The binder covers a patch of strands and loops on a PARP catalytic domain-containing protein from Clupeocephala. Aromatic and aliphatic side chains offer a surface to pack against, while lysines and an arginine supply positive charge.

Target sequence: LSGNNFSVFGNYDKTYVMYHGTTSSSAQSILKSGFKQSSGGMLGRGVYLSRDLEKASRYPIDLDEHLRVVIKVKVRVGKVKAIDCQNHPLQKTWHDKGYDTAWVPPNCGMVKSGLEENCVWDPERIKIIDTIKPKPFSSPAT

Starting minibinder, 65 residues: MITVEDIVNVIEKLAKKGVITPEDALELLEYFRRNGGKNGFSDDDIDYLIYTYYMLKDEIEEEEQ

Predicted complex (target, then binder):
């Protein structure tokens, strides 16, 4: 059929709420200029985001809570590739293979805490909703 | 033509309407994940099912708090 050729049925184009923990100064920069790709990390270049508010609230790890800010975002995730083991063949090359987001599933052995992680290649997929205070668990020993 | 995305969207819609429980929705997503090879699902389709499963589970937990 040559009618409406909508690839929308095969597109992985869902939007999810995620969180980014950072410093007050970095949050101001992000609010003014948007997110920028990290220069590196476990999943390579991209913007690192978590579905878990508690995880995001712990970053940066060695900073007092009152200096931390959590940015709440909506992310249009696009095509997601699960990276579920260390040294996965696409661990740092997933974007080159056509994926828009790399995802580390919870409890797969890649993240010590067992919490999931998302790395989104294109900052334009990320819409800032709000800034919030870190979750008030004042002793995140993990 | 019915895609993995169509299946997921129907499951989520039924759960949001209360036709099935959220726990039933999670079980259905897991069923399609486990049986993906028998249904011709690609590795990308399986990743989509797994990702959706965890996202729905997180949403259920957030709504119950």
């Amino acid at each position: 059929l040559s009618g409406n050729n909508f690839s929308v049925f095969g597109n992985y184009d869902k939007t999810y709420v995620m969180y980014h923990g950072t410093t007050s100064s970095s949050a101001q920069s992000i609010l003014k200029s948007g997110f920028k790709q990290s220069s590196g990390g476990m999943l390579g270049r991209g913007v690192y985001l978590s579905r878990d508010l508690e995880k995001a609230s712990r970053y940066p790890i060695d900073l007092d809570e009152h200096l931390r800010v959590v940015i709440k975002v909506k992310v249009r995730v696009g095509k997601v590739k699960a990276i579920d083991c260390q040294n996965h063949p696409l661990q740092k090359t997933w974007h080159d293979k056509g994926y828009d987001t790399a995802w580390v599933p919870p409890n797969c052995g890649m993240v010590k805490s067992g919490l999931e992680e998302n790395c989104v290649w294109d900052p334009e997929r990320i819409k800032i909703i709000d800034t919030i205070k870190p979750k008030p668990f004042s002793s995140p020993a993990t | 033509m019915i895609t993995v995305e169509d299946i997921v969207n129907v499951i989520e819609k039924l759960a949001k309407k209360g036709v099935i429980t959220p726990e039933d929705a999670l079980e259905l997503l897991e069923y399609f994940r486990r049986n993906g090879g028998k249904n011709g699902f690609s590795d990308d389709d399986i990743d989509y099912l797994i990702y959706t499963y965890y996202m729905l589970k997180d949403e259920i937990e957030e709504e119950e708090q």

The binder's third helix makes most of the starting contacts, and its first helix adds polar ones. All structures and changes in binding described here are predicted by a computer model, not measured. Each mutant is made from the running best, initially the starting design, and every swap is in the binder.

## Mutant 1: positions 5 and 51

Glu5→Arg in helix 1 comes with Tyr51→Phe in helix 3. Glu5 hydrogen-bonds to the backbone of target Asn11. Tyr51 nestles among target Tyr16, Val77, Val80 and Trp103 and hydrogen-bonds to Asn118.

The modelled interaction gets weaker, and the binder has no reliable placement. Losing the tyrosine hydroxyl may be responsible, but so may the charge reversal at position 5.

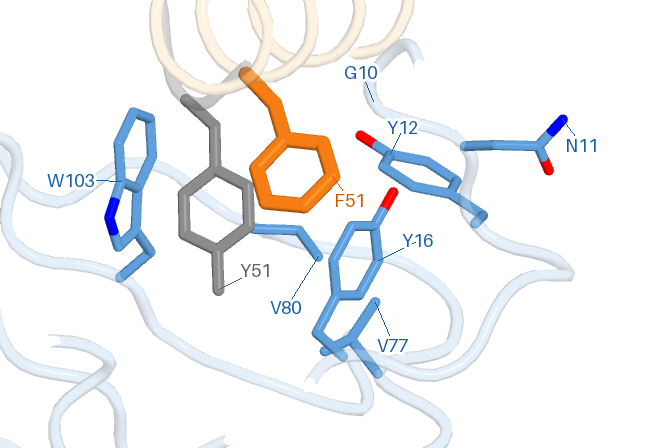
Tyr51→Phe, with the old side chain gray, the new one orange, and target residues including Tyr16, Val77, Val80 and Trp103 blue. Dashes in these pictures mark polar contacts in a single prediction; the text goes by what most predictions agree on, which may be fewer bonds.

## Mutant 2: positions 12 and 44

Glu12→Val and Asp44→Gln replace acids on helices 1 and 3. Glu12 forms a salt bridge with target Lys14. Asp44 lies against target Lys79 and Tyr99, making a salt bridge to the first and a hydrogen bond to the second.

The result is a weaker modelled interaction with an uncertain pose. Neither new side chain is charged, so lost attraction to the lysines is a likely cause.

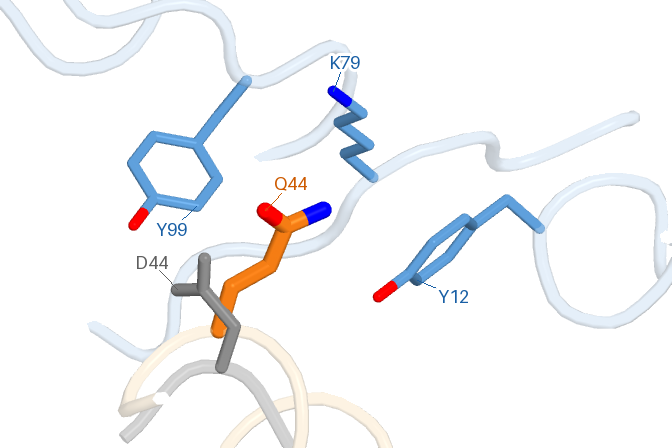
Asp44→Gln beside target Tyr12, Lys79 and Tyr99.

## Mutant 3: positions 8 and 9

Val8→Ala and Asn9→Phe alter neighbours on helix 1. Val8 grazes target Lys14, and Asn9 hydrogen-bonds to it.

Together they weaken the modelled interaction, leaving no dependable complex to inspect. Phenylalanine cannot replace the amide's hydrogen bond, which may matter, although the smaller alanine could also contribute.

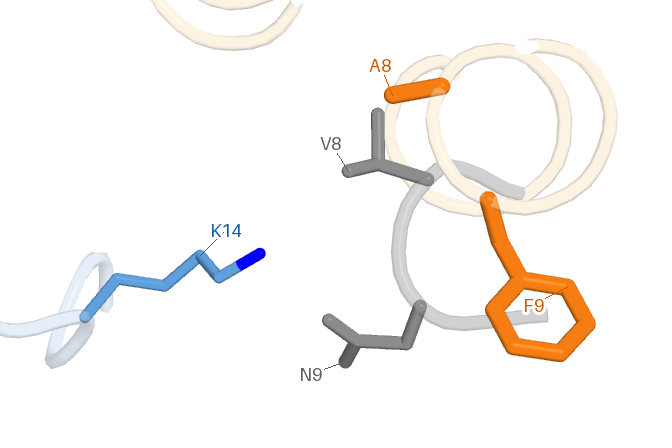
Asn9→Phe and Val8→Ala with target Lys14.

## Mutant 4: positions 45 and 48

On helix 3, Asp45→Leu accompanies Tyr48→Asn. Asp45 only brushes target Tyr12, whereas Tyr48 rests against both Tyr12 and Lys14 of the target.

The modelled interaction is weaker, and the binder's position becomes unclear. A short amide probably covers less of this surface than a ring, but its effect cannot be separated from the leucine's.

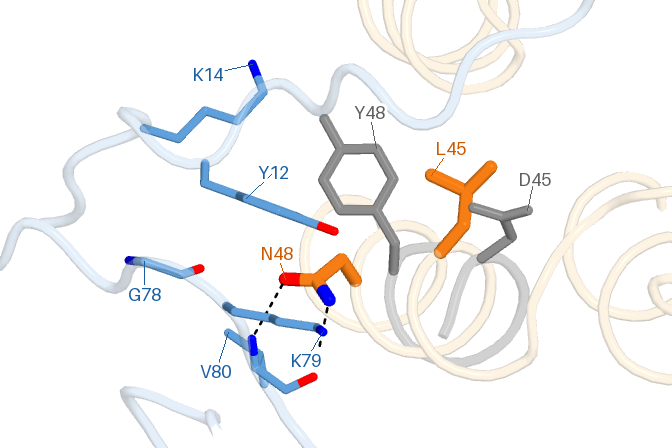
Tyr48→Asn and Asp45→Leu near target Tyr12, Lys14 and Lys79.

## Mutant 5: positions 54 and 58

Tyr54→Met and Asp58→Ser lie farther along helix 3. Tyr54 contacts target Trp103 and Pro106, and Asp58 forms a salt bridge with target Arg51.

This pair gives a weaker modelled interaction and no trustworthy pose. A flat packing surface and a negative charge disappear together, and either loss could account for the result.

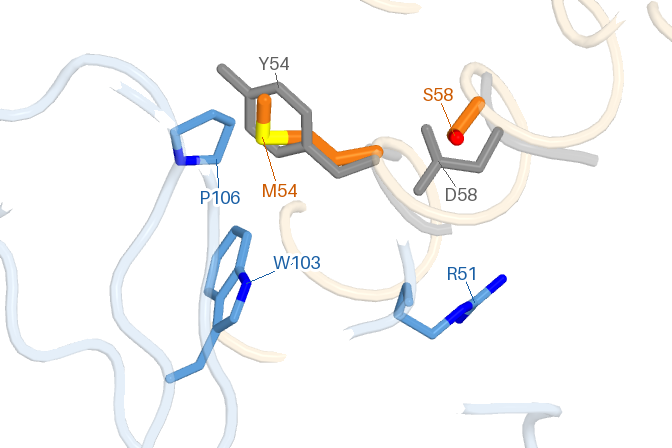
Tyr54→Met and Asp58→Ser with target Arg51, Trp103 and Pro106.

## Mutant 6: position 51

Tyr51→Met alone replaces the side chain that sits among target Tyr16, Val77, Val80 and Trp103 and hydrogen-bonds to Asn118.

The modelled interaction weakens, with no clear docking arrangement. Hydrophobic character alone seems insufficient here: flexible methionine offers neither the ring's shape nor its hydroxyl.

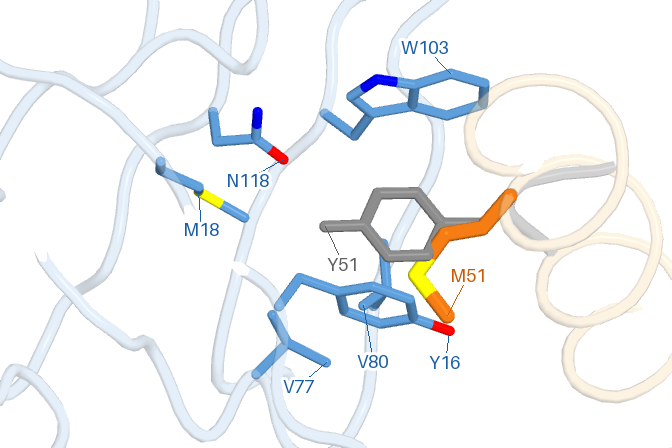
Tyr51→Met, laid onto the earlier design's pose, among target Tyr16, Val77, Val80, Trp103 and Asn118.

## Mutant 7: position 44

Asp44→Gln now appears by itself, replacing the carboxylate that engages target Lys79 and Tyr99.

Even with binder Glu12 intact, the modelled interaction gets weaker and the pose is unresolved. Glutamine can still form hydrogen bonds, so the site probably depends on aspartate's charge, its shorter reach, or both.

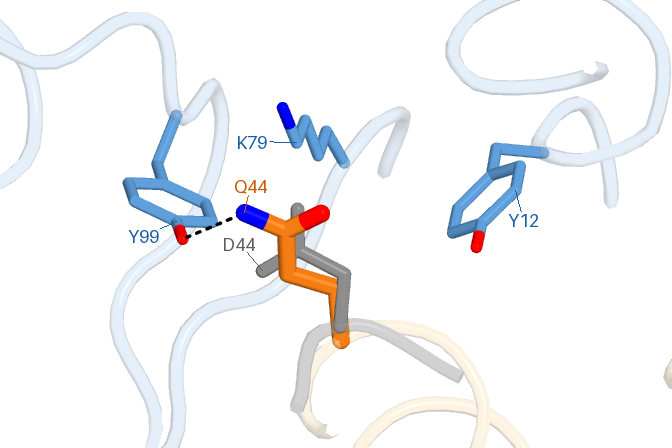
Asp44→Gln as a single swap, with target Tyr12, Lys79 and Tyr99.

## Mutant 8: position 45

Asp45→Phe puts an aromatic ring where the acid makes only glancing contact with target Tyr12.

The modelled interaction stays about the same. In a shifted pose, Phe45 meets target Val8 and Phe9, while binder Met55 and Leu56 gain contacts with target Met18 and Tyr16, respectively. Binder Asn9 and Glu12, however, lose their bonds to target Lys14. The new packing appears to offset the polar losses, and the starting design remains the running best.

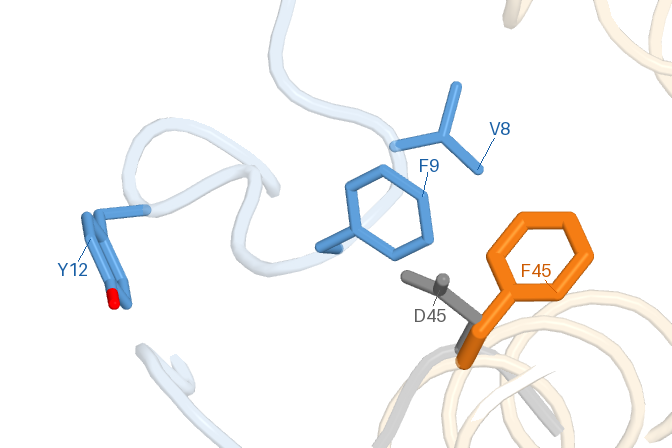
Asp45→Phe with target Val8, Phe9 and Tyr12.

## Mutant 9: position 54

Tyr54→Ile exchanges the ring lying against target Trp103 and Pro106 for a branched aliphatic group.

A weaker modelled interaction follows, without a reliable pose. Aromatic faces pack well against tryptophan and proline, and isoleucine may be too short and too differently shaped to substitute.

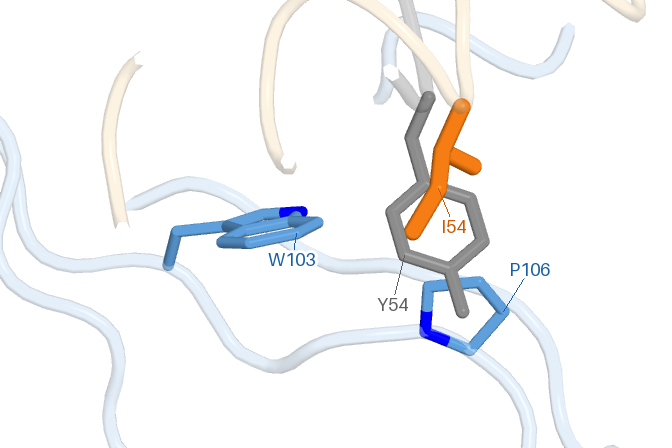
Tyr54→Ile beside target Trp103 and Pro106.

## Mutant 10: positions 44 and 54

Asp44→Glu lengthens the acid that contacts target Lys79 and Tyr99. Tyr54→Glu replaces the ring on target Trp103 and Pro106.

The modelled interaction gets weaker, and no placement is convincing. A carboxylate in place of the ring is a plausible cause, consistent with the other swaps at position 54. Whether position 44 tolerates glutamate remains open.

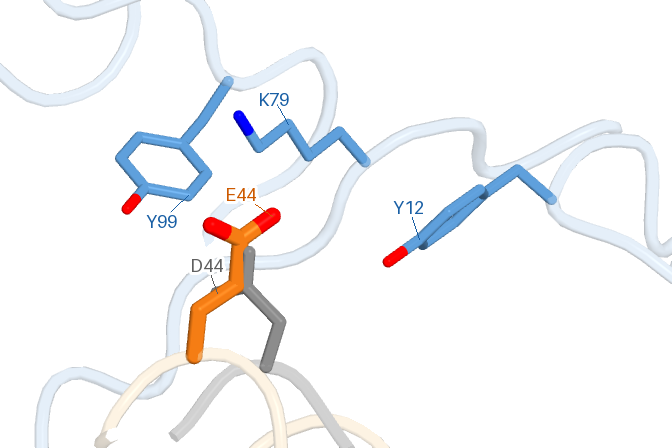
Asp44→Glu near target Tyr12, Lys79 and Tyr99.

## Mutant 11: position 59

Glu59→Ile changes a residue late in helix 3 that only skims target Tyr16 and Arg51.

The swap weakens the modelled interaction and leaves the pose in doubt. Such marginal contacts do not explain the result, though an acid near target Arg51 may provide useful longer-range attraction.

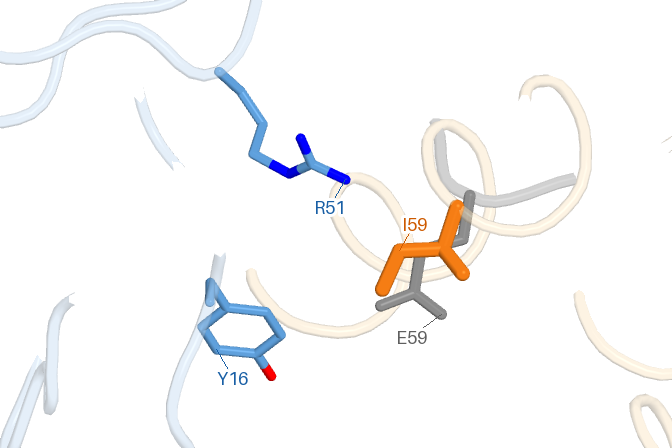
Glu59→Ile with target Tyr16 and Arg51.

## Mutant 12: positions 48 and 51

Tyr48→Leu and Tyr51→Asp remove two rings from helix 3. Tyr48 leans on target Tyr12 and Lys14, and Tyr51 occupies the site formed by target Tyr16, Val77, Val80, Trp103 and Asn118.

The modelled interaction comes out weaker, with the binder's location uncertain. Placing aspartate among largely nonpolar groups is probably costly, though the leucine may share the blame.

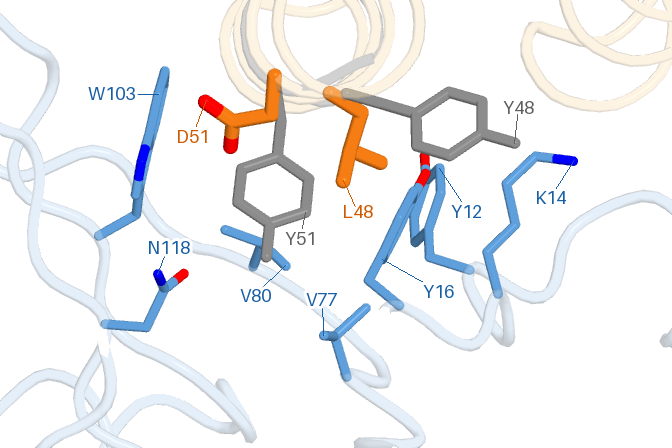
Tyr51→Asp and Tyr48→Leu, laid onto the earlier design's pose, with target Tyr12, Lys14, Tyr16 and Trp103.

## Mutant 13: positions 43 and 50

Asp43→Glu and Ile50→Trp enlarge two side chains on helix 3. Asp43 has no consistent partner on the target, and Ile50 touches target Trp103.

The modelled interaction becomes much stronger. Glu43 forms a salt bridge with target Lys81, and Trp50 spreads across target Ala82, Asp84, Trp103 and Pro105. As the pose shifts, binder Tyr54 gains target Arg51 and Glu116 as neighbours, and binder Glu5 meets target Tyr12. The broad indole probably covers surface that isoleucine leaves open, while the longer acid reaches the lysine. Neither swap is tested alone, and both enter the running best.

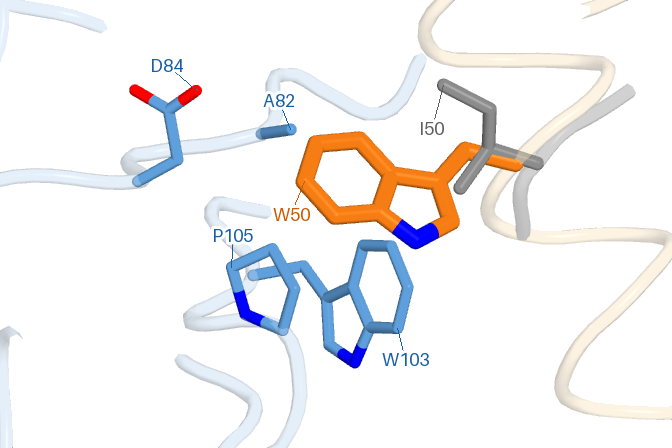
Ile50→Trp with target Ala82, Asp84, Trp103 and Pro105.

## Mutant 14: positions 51 and 55

Tyr51→Arg is paired with Met55→Leu. Tyr51 still packs among target Tyr16, Val77, Val80 and Trp103 and bonds to Asn118, while Met55 rests on target Tyr16 and Arg51.

The modelled interaction is far weaker than that of the running best, and no credible pose emerges. Charged arginine likely suits the tyrosine's site poorly, although leucine's part is unknown.

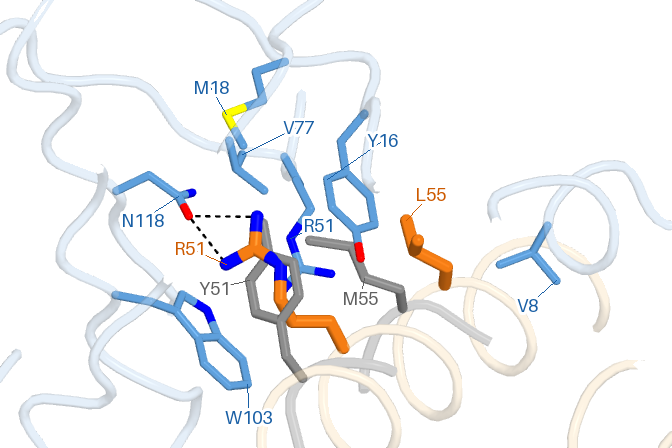
Tyr51→Arg and Met55→Leu among target Tyr16, Arg51, Val77, Trp103 and Asn118.

## Mutant 15: positions 15 and 48

Ala15→Phe on helix 1 comes with Tyr48→Glu on helix 3. Ala15 makes no lasting target contact, and in the running best Tyr48 only grazes target Lys14.

The modelled interaction gets stronger. Phe15 packs against target Phe6 and Phe9, and Glu48 forms a salt bridge with target Lys14. The pose moves, bringing binder Ile11 and Glu12 onto target Phe9 and binder Thr52 onto target Val8. Binder Glu12 gives up its bridge to Lys14, and binder Glu5 leaves target Tyr12.

Glu48 may take over the lysine while helix 1 joins an aromatic cluster, but the separate contributions are unknown. Both swaps are carried forward.

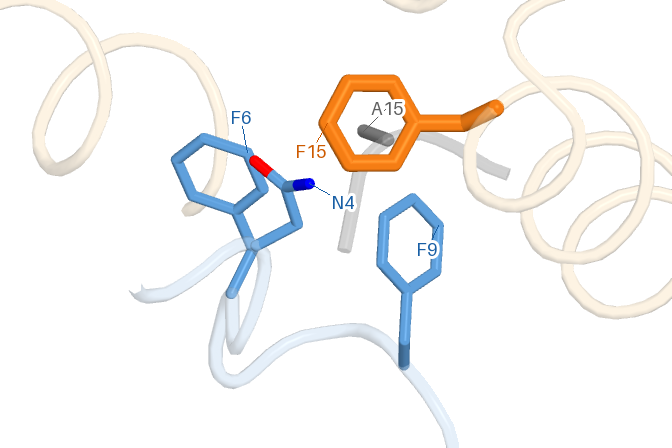
Ala15→Phe with target Asn4, Phe6 and Phe9.

## Mutant 16: positions 12 and 43

Glu12→Asp shortens the side chain now resting on target Phe9. Glu43→Tyr replaces an acid that, in this pose, only brushes target Lys81.

The modelled interaction weakens sharply. Asp12 scarcely reaches target Phe6, and Tyr43 finds no steady partner. The binder shifts, so that its Arg33 bonds to target Asp84 and the Ala82 backbone but also approaches the like charge of Lys81. Binder Ile11, Phe15 and Trp50 lose contact with target Phe9, Phe6 and Asp84, respectively. Lost packing and repulsion probably outweigh the new bonds, and neither swap is kept.

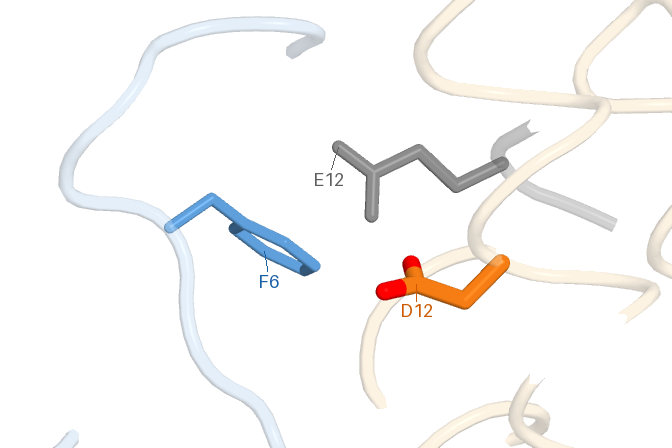
Glu12→Asp near target Phe6, with the old binder laid onto the new pose.

## Mutant 17: position 59

Glu59→Asp removes one methylene group and keeps the charge. In the running best, Glu59 lies against target Phe6 and Ser7 and hydrogen-bonds to the serine's backbone and side chain.

A stronger modelled interaction results, and the swap is kept. Asp59 retains the Phe6 contact and the hydrogen bonds, and adds a salt bridge to target Arg51. Binder Pro22 and Glu63 now touch target Leu1, and Glu63 hydrogen-bonds to the backbone of target Gly3. The shorter acid appears better placed to engage serine and arginine at once.

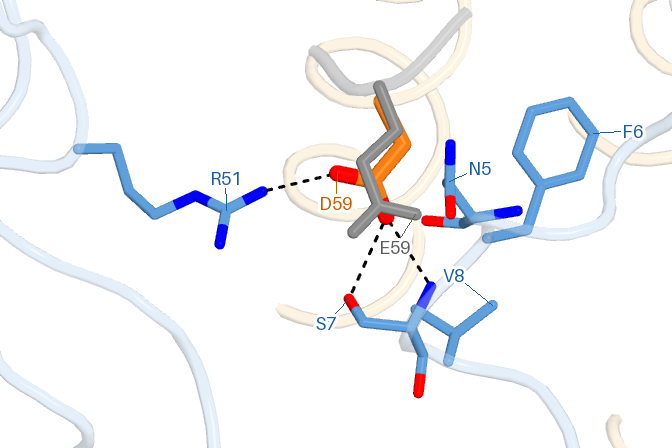
Glu59→Asp with target Phe6, Ser7 and Arg51.

## What the target wants from a binder

The best design overall carries Ala15→Phe, Asp43→Glu, Tyr48→Glu, Ile50→Trp and Glu59→Asp. Its modelled interaction is far stronger than the starting design's, and its interface is confidently predicted.

Final sequence: MITVEDIVNVIEKLFKKGVITPEDALELLEYFRRNGGKNGFSEDDIDELWYTYYMLKDDIEEEEQ

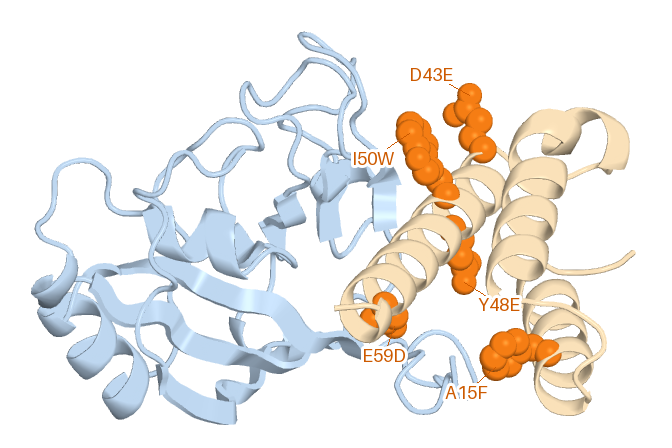
The whole final complex, with the target pale blue, the binder pale orange and the side chains that differ from the start as orange spheres.

The predictions favor an aromatic core on binder helix 3, with Trp50, Tyr51 and Tyr54 gathered around target Trp103. A second nonpolar patch, including binder Ile11, Phe15 and Leu56, covers the target's N-terminal loop at Phe6, Val8 and Phe9.

Around this packing, they favor binder acids facing the target's basic residues: Glu43 and Asp47 at Lys81, Asp44 at Lys79, Glu48 at Lys14, and Asp58 and Asp59 at Arg51. Length counts as well as charge, since aspartate outperforms glutamate at position 59. The choices at positions 15, 43, 48 and 50 are supported only by paired swaps.

The predictions argue against replacing binder Tyr51 or Tyr54, even with another hydrophobic residue, and against neutralizing position 44 or 59. They also disfavor shortening Glu12 together with placing tyrosine at position 43, a combination that loosens the modelled packing of both nonpolar patches.